Biochemist: The target is an endonuclease VII domain-containing protein from Streptomyces, possibly just one domain of it.

Its sequence: MAPRYLPRPWIGPLPERWPEERIPIWYAWWRLHDIQDGTCATCSAPAYAIDHDHHTGLVRGLLCVSCNKREGTCRRRAQEGTHPGRPCFQAYWDDPPAAPLRWMHGKSSLSAA

The starting binder, a nanobody numbered sequentially along its chain: QVQLQESGGGLVQPGGSLRLSCAASGLTFSRAYMGWFRQAPGKEREFVAMIDPSGGSTDYADSVKGRFTISRDNGKNTVYLQMDSLKPEDTAVYYCAAVRFYYSDDEVQLLSFSWGQGTQVTVSS

A model of the two together, with the target as the first chain:
Amino acid sequence: MAPRYLPRPWIGPLPERWPEERIPIWYAWWRLHDIQDGTCATCSAPAYAIDHDHHTGLVRGLLCVSCNKREGTCRRRAQEGTHPGRPCFQAYWDDPPAAPLRWMHGKSSLSAA
Amino acid sequence: QVQLQESGGGLVQPGGSLRLSCAASGLTFSRAYMGWFRQAPGKEREFVAMIDPSGGSTDYADSVKGRFTISRDNGKNTVYLQMDSLKPEDTAVYYCAAVRFYYSDDEVQLLSFSWGQGTQVTVSS
């Protein structure tokens, strides 16, 4: 069951950075939502899933349902050399919204790098 | 249909205590983060406290650390906020929140988010 759209202003003022190395998932999701104005990093659809770089472990941003699936497919094809033309998510991979945060992916929480 | 009902608000003098409760239905409570947010007149709703699904991890806004304690009883589908050493600055409508995330492989997805109706806390001499 997909989540409903959540309007940006109700998020309110969250701290710009978490004071501990352990970053709660709830804070991370809403902080990224605020940074991205409630939308997917690569289109105008509502933000949905926390995405990370599988090689470095760094969090990149929030993607909508569709872009999250397409990013995976695009990445796999680029790695295998079977991508038809230029990689479709290259601009996002090069400068993702979460890059300044330097958050590392984790199962129950994120961590500051 | 998720329903969250706060109770326990009221008028209290500075230095006093209150205990808020939030009864939840229509969700798998044991899999939800539960939290408290507050909204003072003319301000945006702001984070107060959050507790993970198991109750093993809690988070607090700096302004309430050491004075407020969040807890949950998964057998009663209820989350609590014990508020001690209350100050006039704590005056606000307090809202219960339920947030559910889905963890699939290496992804974290927002599954649902719900607000309660709010309960008024007023700290005044």

Where is the site?

Structural biologist: It spans the target's helical Ile25, Trp26, Trp29 and Trp30, strand residues including Tyr48, Ala49 and Ile50, and nearby loops. Every structure and binding outcome here is computed, not measured. Each trial swaps binder residues in the template, the best design so far.

Biochemist: The first trial is p.Phe101Tyr/p.Val108Tyr/p.Leu110Met, in CDR3. What do the original residues touch?

Structural biologist: Phe101 lies against target Ile25, Trp26 and Trp29. Val108 contacts target Ile25 and Ile50, hydrogen bonding backbone to backbone with the latter, and Leu110 meets target Leu6, Trp29 and Trp30. The trio is predicted to diminish binding sharply. No reliable pose emerges, perhaps because these hydrophobic contacts depend on shape.

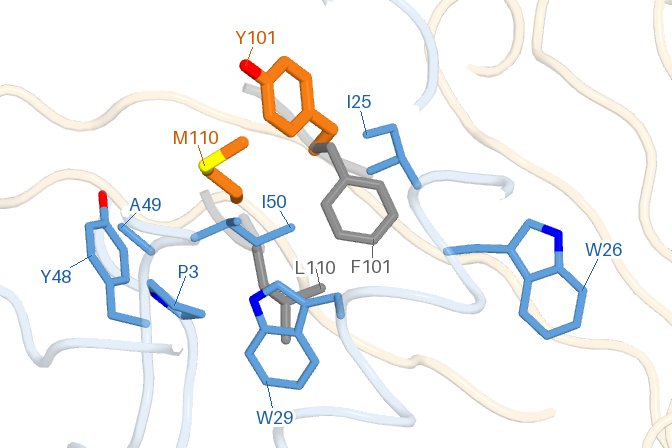
The p.Phe101Tyr/p.Leu110Met swaps overlaid on the template pose near target Ile25, Trp26 and Trp29, with old side chains gray, new ones orange and target residues blue. Here and below, any dashes link polar atoms that lie close in one sampled model; the text follows the consensus of the predictions, so the two can differ.

Biochemist: What about p.Leu111Phe?

Structural biologist: This CDR3 leucine only grazes target Met1 and Pro3. Predicted binding drops steeply, and the docking becomes uncertain. Such faint contacts don't explain the loss.

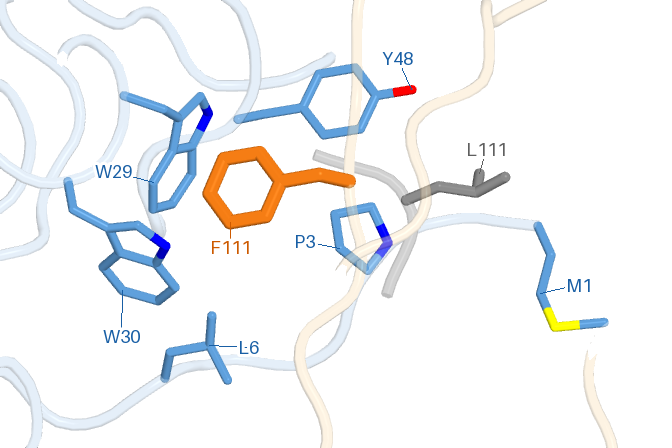
The p.Leu111Phe swap on the template pose, near target Met1, Pro3 and Leu6.

Biochemist: And p.Asp106Pro/p.Val108Tyr/p.Leu110Ile?

Structural biologist: In CDR3, Asp106 rests on target His52 and shares a backbone hydrogen bond with it, while Val108 and Leu110 cover target Ile50 and Trp29. Together the swaps are predicted to diminish binding greatly, leaving no dependable pose. Proline may constrain the loop, or tyrosine crowd the strand.

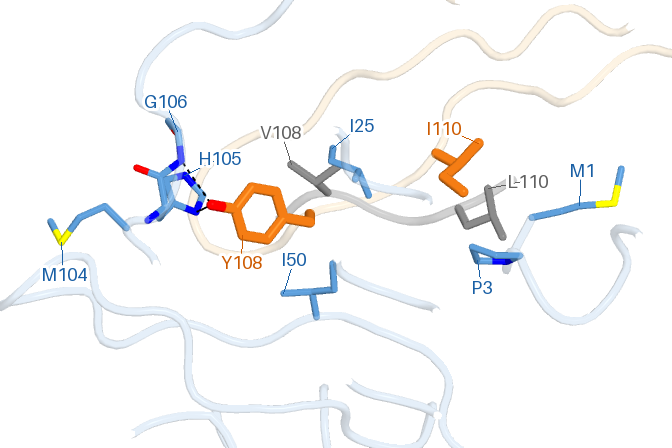
The p.Val108Tyr/p.Leu110Ile swaps with target Ile25 and Ile50.

Biochemist: How does p.Phe101Lys/p.Asp106Asn/p.Leu110Phe fare?

Structural biologist: Phe101 and Leu110 share target Trp29, and Asp106 sits on target His52. Modelled binding is much diminished, with no clear placement. Putting lysine's charge against a hydrophobic surface could be costly, though its effect isn't isolated.

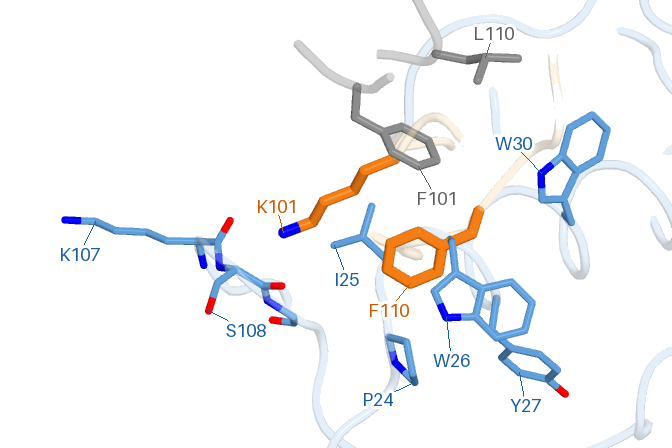
The p.Phe101Lys/p.Leu110Phe swaps on the template pose, near target Ile25, Trp26 and Trp30.

Biochemist: Next is p.Tyr33Met/p.Asp106Tyr/p.Glu107His.

Structural biologist: Tyr33 in CDR1 leans on target Trp26, Asp106 meets target His52, and Glu107 in CDR3 hydrogen bonds to target Asn68. A large loss of binding is predicted, and the pose is unresolved. Losing an aromatic contact or two acidic groups might be responsible.

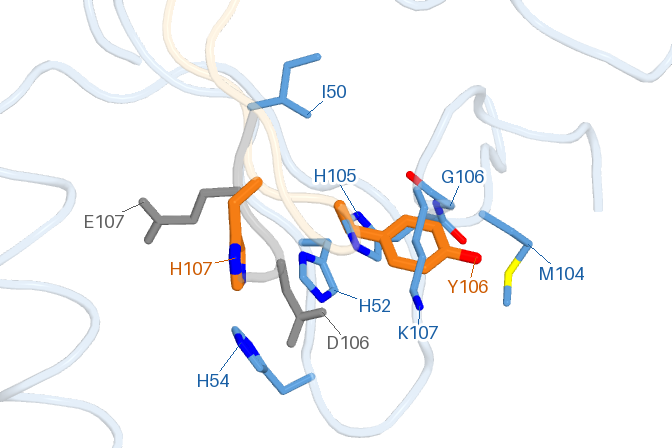
The p.Asp106Tyr/p.Glu107His swaps on the template pose, near target Ile50, His52 and His54.

Biochemist: What does p.Tyr103Phe do?

Structural biologist: Tyr103, in CDR3, just brushes target Ile25 and Lys107. The swap is predicted to diminish binding severely, with no trustworthy pose. Only a hydroxyl is removed, so that group may matter, though the contacts don't show how.

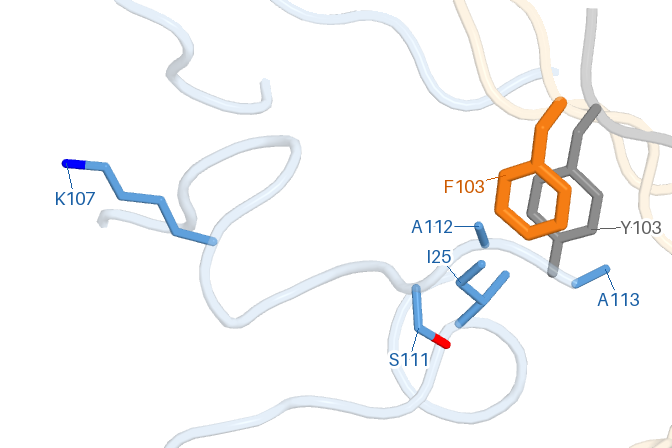
The p.Tyr103Phe swap with target Ile25 and Lys107.

Biochemist: And p.Tyr103Asp/p.Asp106Glu/p.Phe113Ile?

Structural biologist: Tyr103 skims target Lys107, Asp106 contacts target His52, and Phe113 in CDR3 lies on target Trp30. Expected binding falls a long way, and no convincing complex forms. Isoleucine may cover tryptophan less well than a flat ring, but any of the three could be responsible.

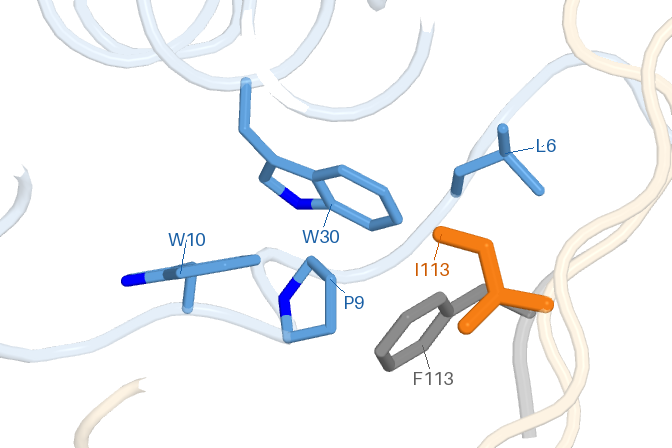
The p.Phe113Ile swap with target Leu6, Trp10 and Trp30.

Biochemist: What happens with p.Asp106Leu/p.Val108Phe/p.Leu110Ile?

Structural biologist: The originals touch target His52, Ile50 and Trp29, respectively. This combination is predicted to diminish binding heavily, without a settled pose. Extra hydrophobic bulk may not fit along the target's strand.

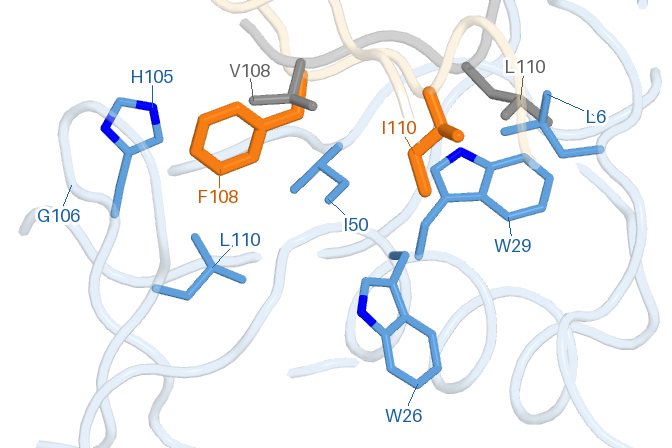
The p.Val108Phe/p.Leu110Ile swaps with target Leu6, Trp29 and Ile50.

Biochemist: Then comes p.Val99Gln/p.Arg100Gln/p.Tyr103Ser.

Structural biologist: In CDR3, Val99 and Arg100 have no lasting target contact, and Tyr103 grazes target Ile25 and Lys107. The set is predicted to boost binding and becomes the template. Gln99 hydrogen bonds to target Trp30, and Ser103 to the backbone of target Lys107, while Gln100 makes no stable contact. Elsewhere, binder Tyr33 reaches target Ile25, binder Asp105 gains a backbone hydrogen bond with target His105, and binder Phe47 leaves target Trp18. The added hydrogen bonds plausibly help, and serine keeps the hydroxyl that phenylalanine and aspartate lack, but no single swap can take the credit.

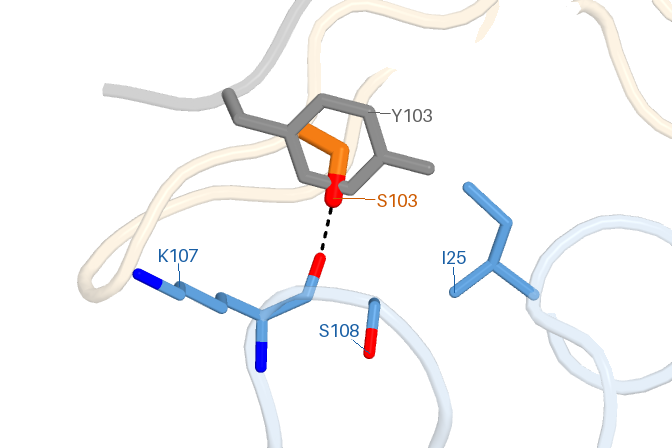
The p.Tyr103Ser swap with target Ile25, Lys107 and Ser108.

Biochemist: On that template, what about p.Val108Ala?

Structural biologist: Val108 nestles against target Ile25 and Ile50, pairing with the latter's backbone. Alanine is predicted to diminish binding drastically, and the pose becomes unreliable. It could still make the backbone bond, so valine's branched side chain probably matters, filling the space and favoring an extended chain.

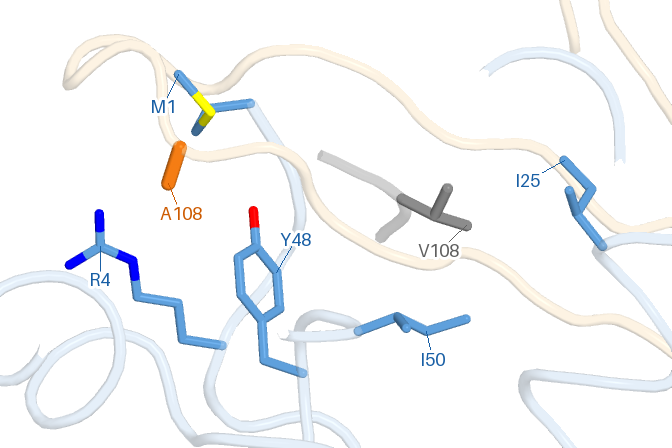
The p.Val108Ala swap on the template pose, near target Ile25 and Ile50.

Biochemist: And p.Ser104Pro/p.Val108Pro/p.Leu111Tyr?

Structural biologist: Ser104 in CDR3 lightly touches target His105 and Lys107, Val108 pairs with target Ile50, and Leu111 skims target Pro3 and Tyr48. The prediction is greatly diminished binding, with no credible pose. Proline lacks a backbone NH and could disrupt the strand pairing, though the other swaps may contribute.

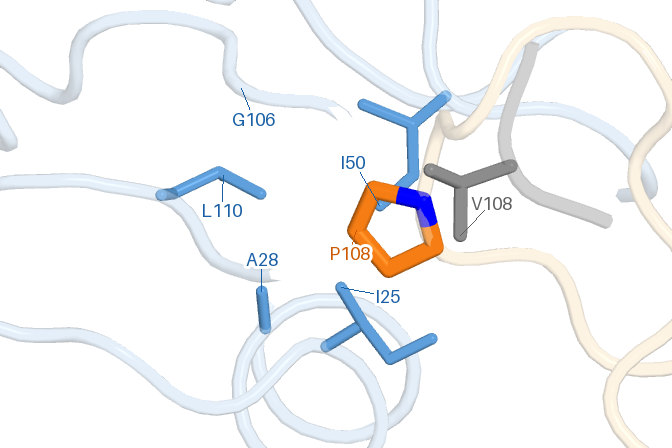
The p.Val108Pro swap on the template pose, near target Ile25 and Ile50.

Biochemist: How about p.Gln109His?

Structural biologist: Gln109, in CDR3, hydrogen bonds to target Tyr48 and rests against it and Ala49. Histidine is predicted to boost binding, so it joins the template. The contacts stay the same and don't explain the gain. Perhaps a rigid, polar ring fits the tyrosine better while preserving the bond.

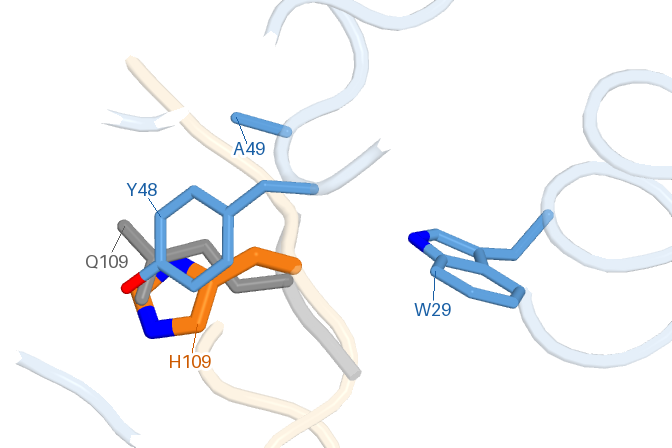
The p.Gln109His swap with target Trp29, Tyr48 and Ala49.

Biochemist: Next is p.Phe101Met/p.Asp105Arg/p.His109Leu.

Structural biologist: Phe101 covers target Ile25, Trp26 and Trp29, Asp105 has its backbone bond with target His105, and His109 bonds to target Tyr48. Computed binding plunges, and the placement is uncertain. Two rings disappear and a charge reverses, so the cause can't be singled out.

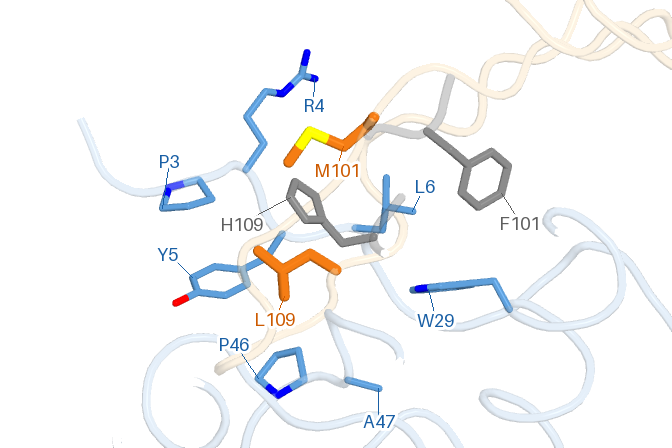
The p.Phe101Met/p.His109Leu swaps on the template pose, near target Leu6, Trp29 and Ala47.

Biochemist: What does p.Leu110Met do alone?

Structural biologist: Leu110 sits among target Leu6, Trp29 and Trp30. The swap is predicted to diminish binding substantially. Methionine keeps both tryptophans but loses target Leu6. Leucine's particular shape probably suits this spot, which would also fit the results for combinations containing isoleucine or phenylalanine here.

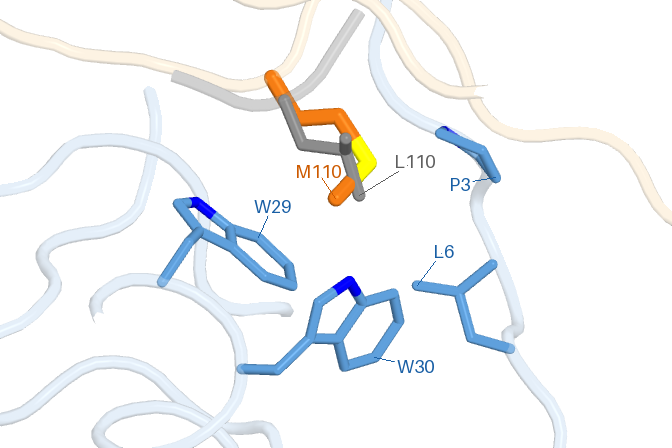
The p.Leu110Met swap with target Leu6, Trp29 and Trp30.

Biochemist: What about p.Ser57Asp, in CDR2?

Structural biologist: In this template, Ser57 makes only glancing contact with target Arg22. Predicted binding is essentially unchanged, and serine stays. Aspartate forms a salt bridge with that arginine, but the cost of shedding water may cancel the attraction.

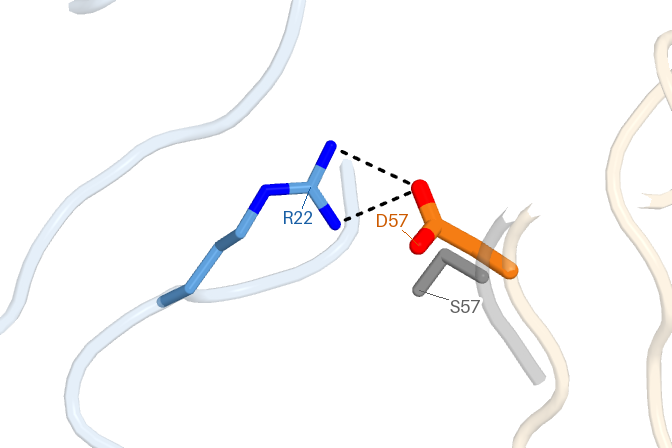
The p.Ser57Asp swap with target Arg22.

Biochemist: And p.Ser57Thr?

Structural biologist: Starting from the same light touch on target Arg22, modelled binding holds about level, and the template stands. Threonine makes no persistent contact, suggesting that this position contributes little.

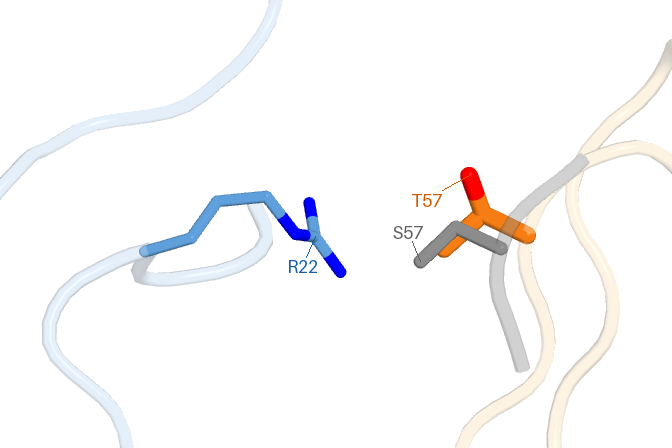
The p.Ser57Thr swap with target Arg22.

Biochemist: How does p.Phe101Tyr/p.Ser104Ala/p.His109Lys fare?

Structural biologist: Phe101 lies on target Ile25, Trp26 and Trp29, Ser104 now shares a backbone hydrogen bond with target His105, and His109 engages target Tyr48 and Ala49. These swaps are predicted to diminish binding strongly, leaving the pose in doubt. Tyrosine's hydroxyl may be unwelcome on that hydrophobic patch, or lysine may fit poorly.

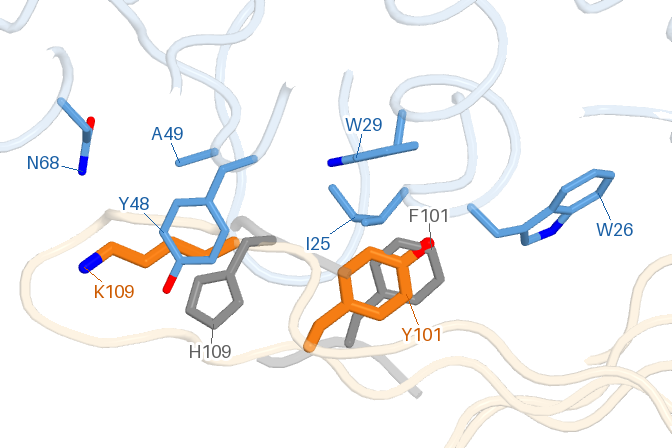
The p.Phe101Tyr/p.His109Lys swaps with target Trp26, Trp29 and Tyr48.

Biochemist: And p.Asp59Phe?

Structural biologist: Asp59 in CDR2 contacts target Trp18 and Trp26, hydrogen bonds to the latter, and sits near the like charge of target Glu20. Phenylalanine is predicted to diminish binding, so aspartate stays. The ring touches target Trp18 and Pro24 but loses Trp26. That lost bond and packing apparently outweigh any relief from repulsion.

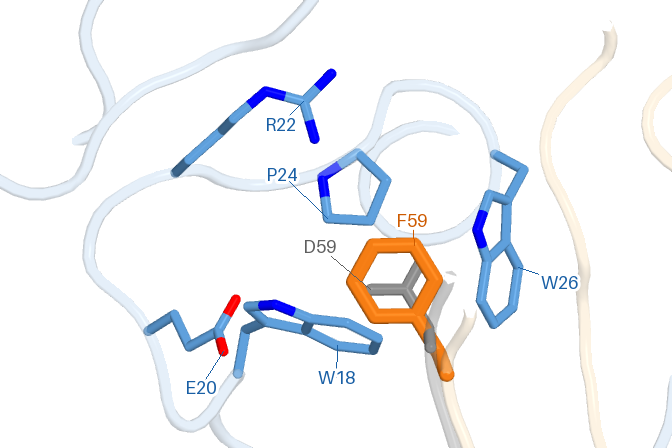
The p.Asp59Phe swap with target Trp18, Glu20, Pro24 and Trp26.

Biochemist: Which design is best overall?

Structural biologist: The one carrying p.Val99Gln/p.Arg100Gln/p.Tyr103Ser/p.Gln109His. Those swaps are predicted to boost binding greatly over the start, with a confidently modelled interface.

Its sequence: QVQLQESGGGLVQPGGSLRLSCAASGLTFSRAYMGWFRQAPGKEREFVAMIDPSGGSTDYADSVKGRFTISRDNGKNTVYLQMDSLKPEDTAVYYCAAQQFYSSDDEVHLLSFSWGQGTQVTVSS

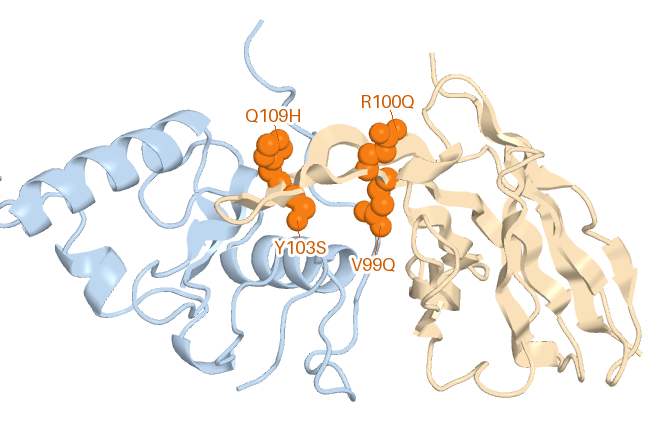
The final complex, with the target pale blue, the binder pale orange and side chains that differ from the start as orange spheres.

Biochemist: So what does this target want from a binder?

Structural biologist: The predictions favor a closely fitted hydrophobic CDR3: Val108 against the target's isoleucines, Leu110 between target Leu6 and the tryptophans, and Phe101 and Phe113 on the helical patch. Evidence is firmest for Val108 and Leu110, which are each swapped alone. Binder Tyr33, Phe47 and Met50 surround target Trp26.

Around that core they favor hydrogen bonding groups: binder His109 to target Tyr48, Asp59 to target Trp26, Glu107 to target Asn68 and, as a package with Gln100, Gln99 to target Trp30 and Ser103 to the target's Lys107 backbone.

They argue against shrinking binder Val108, reshaping Leu110, or putting phenylalanine at binder positions 59, 103 or 111. Prolines in CDR3 and aromatics at 108 also look unfavorable, though only in combinations. Binder position 57 tolerates small polar side chains, but a salt bridge there brings no predicted gain.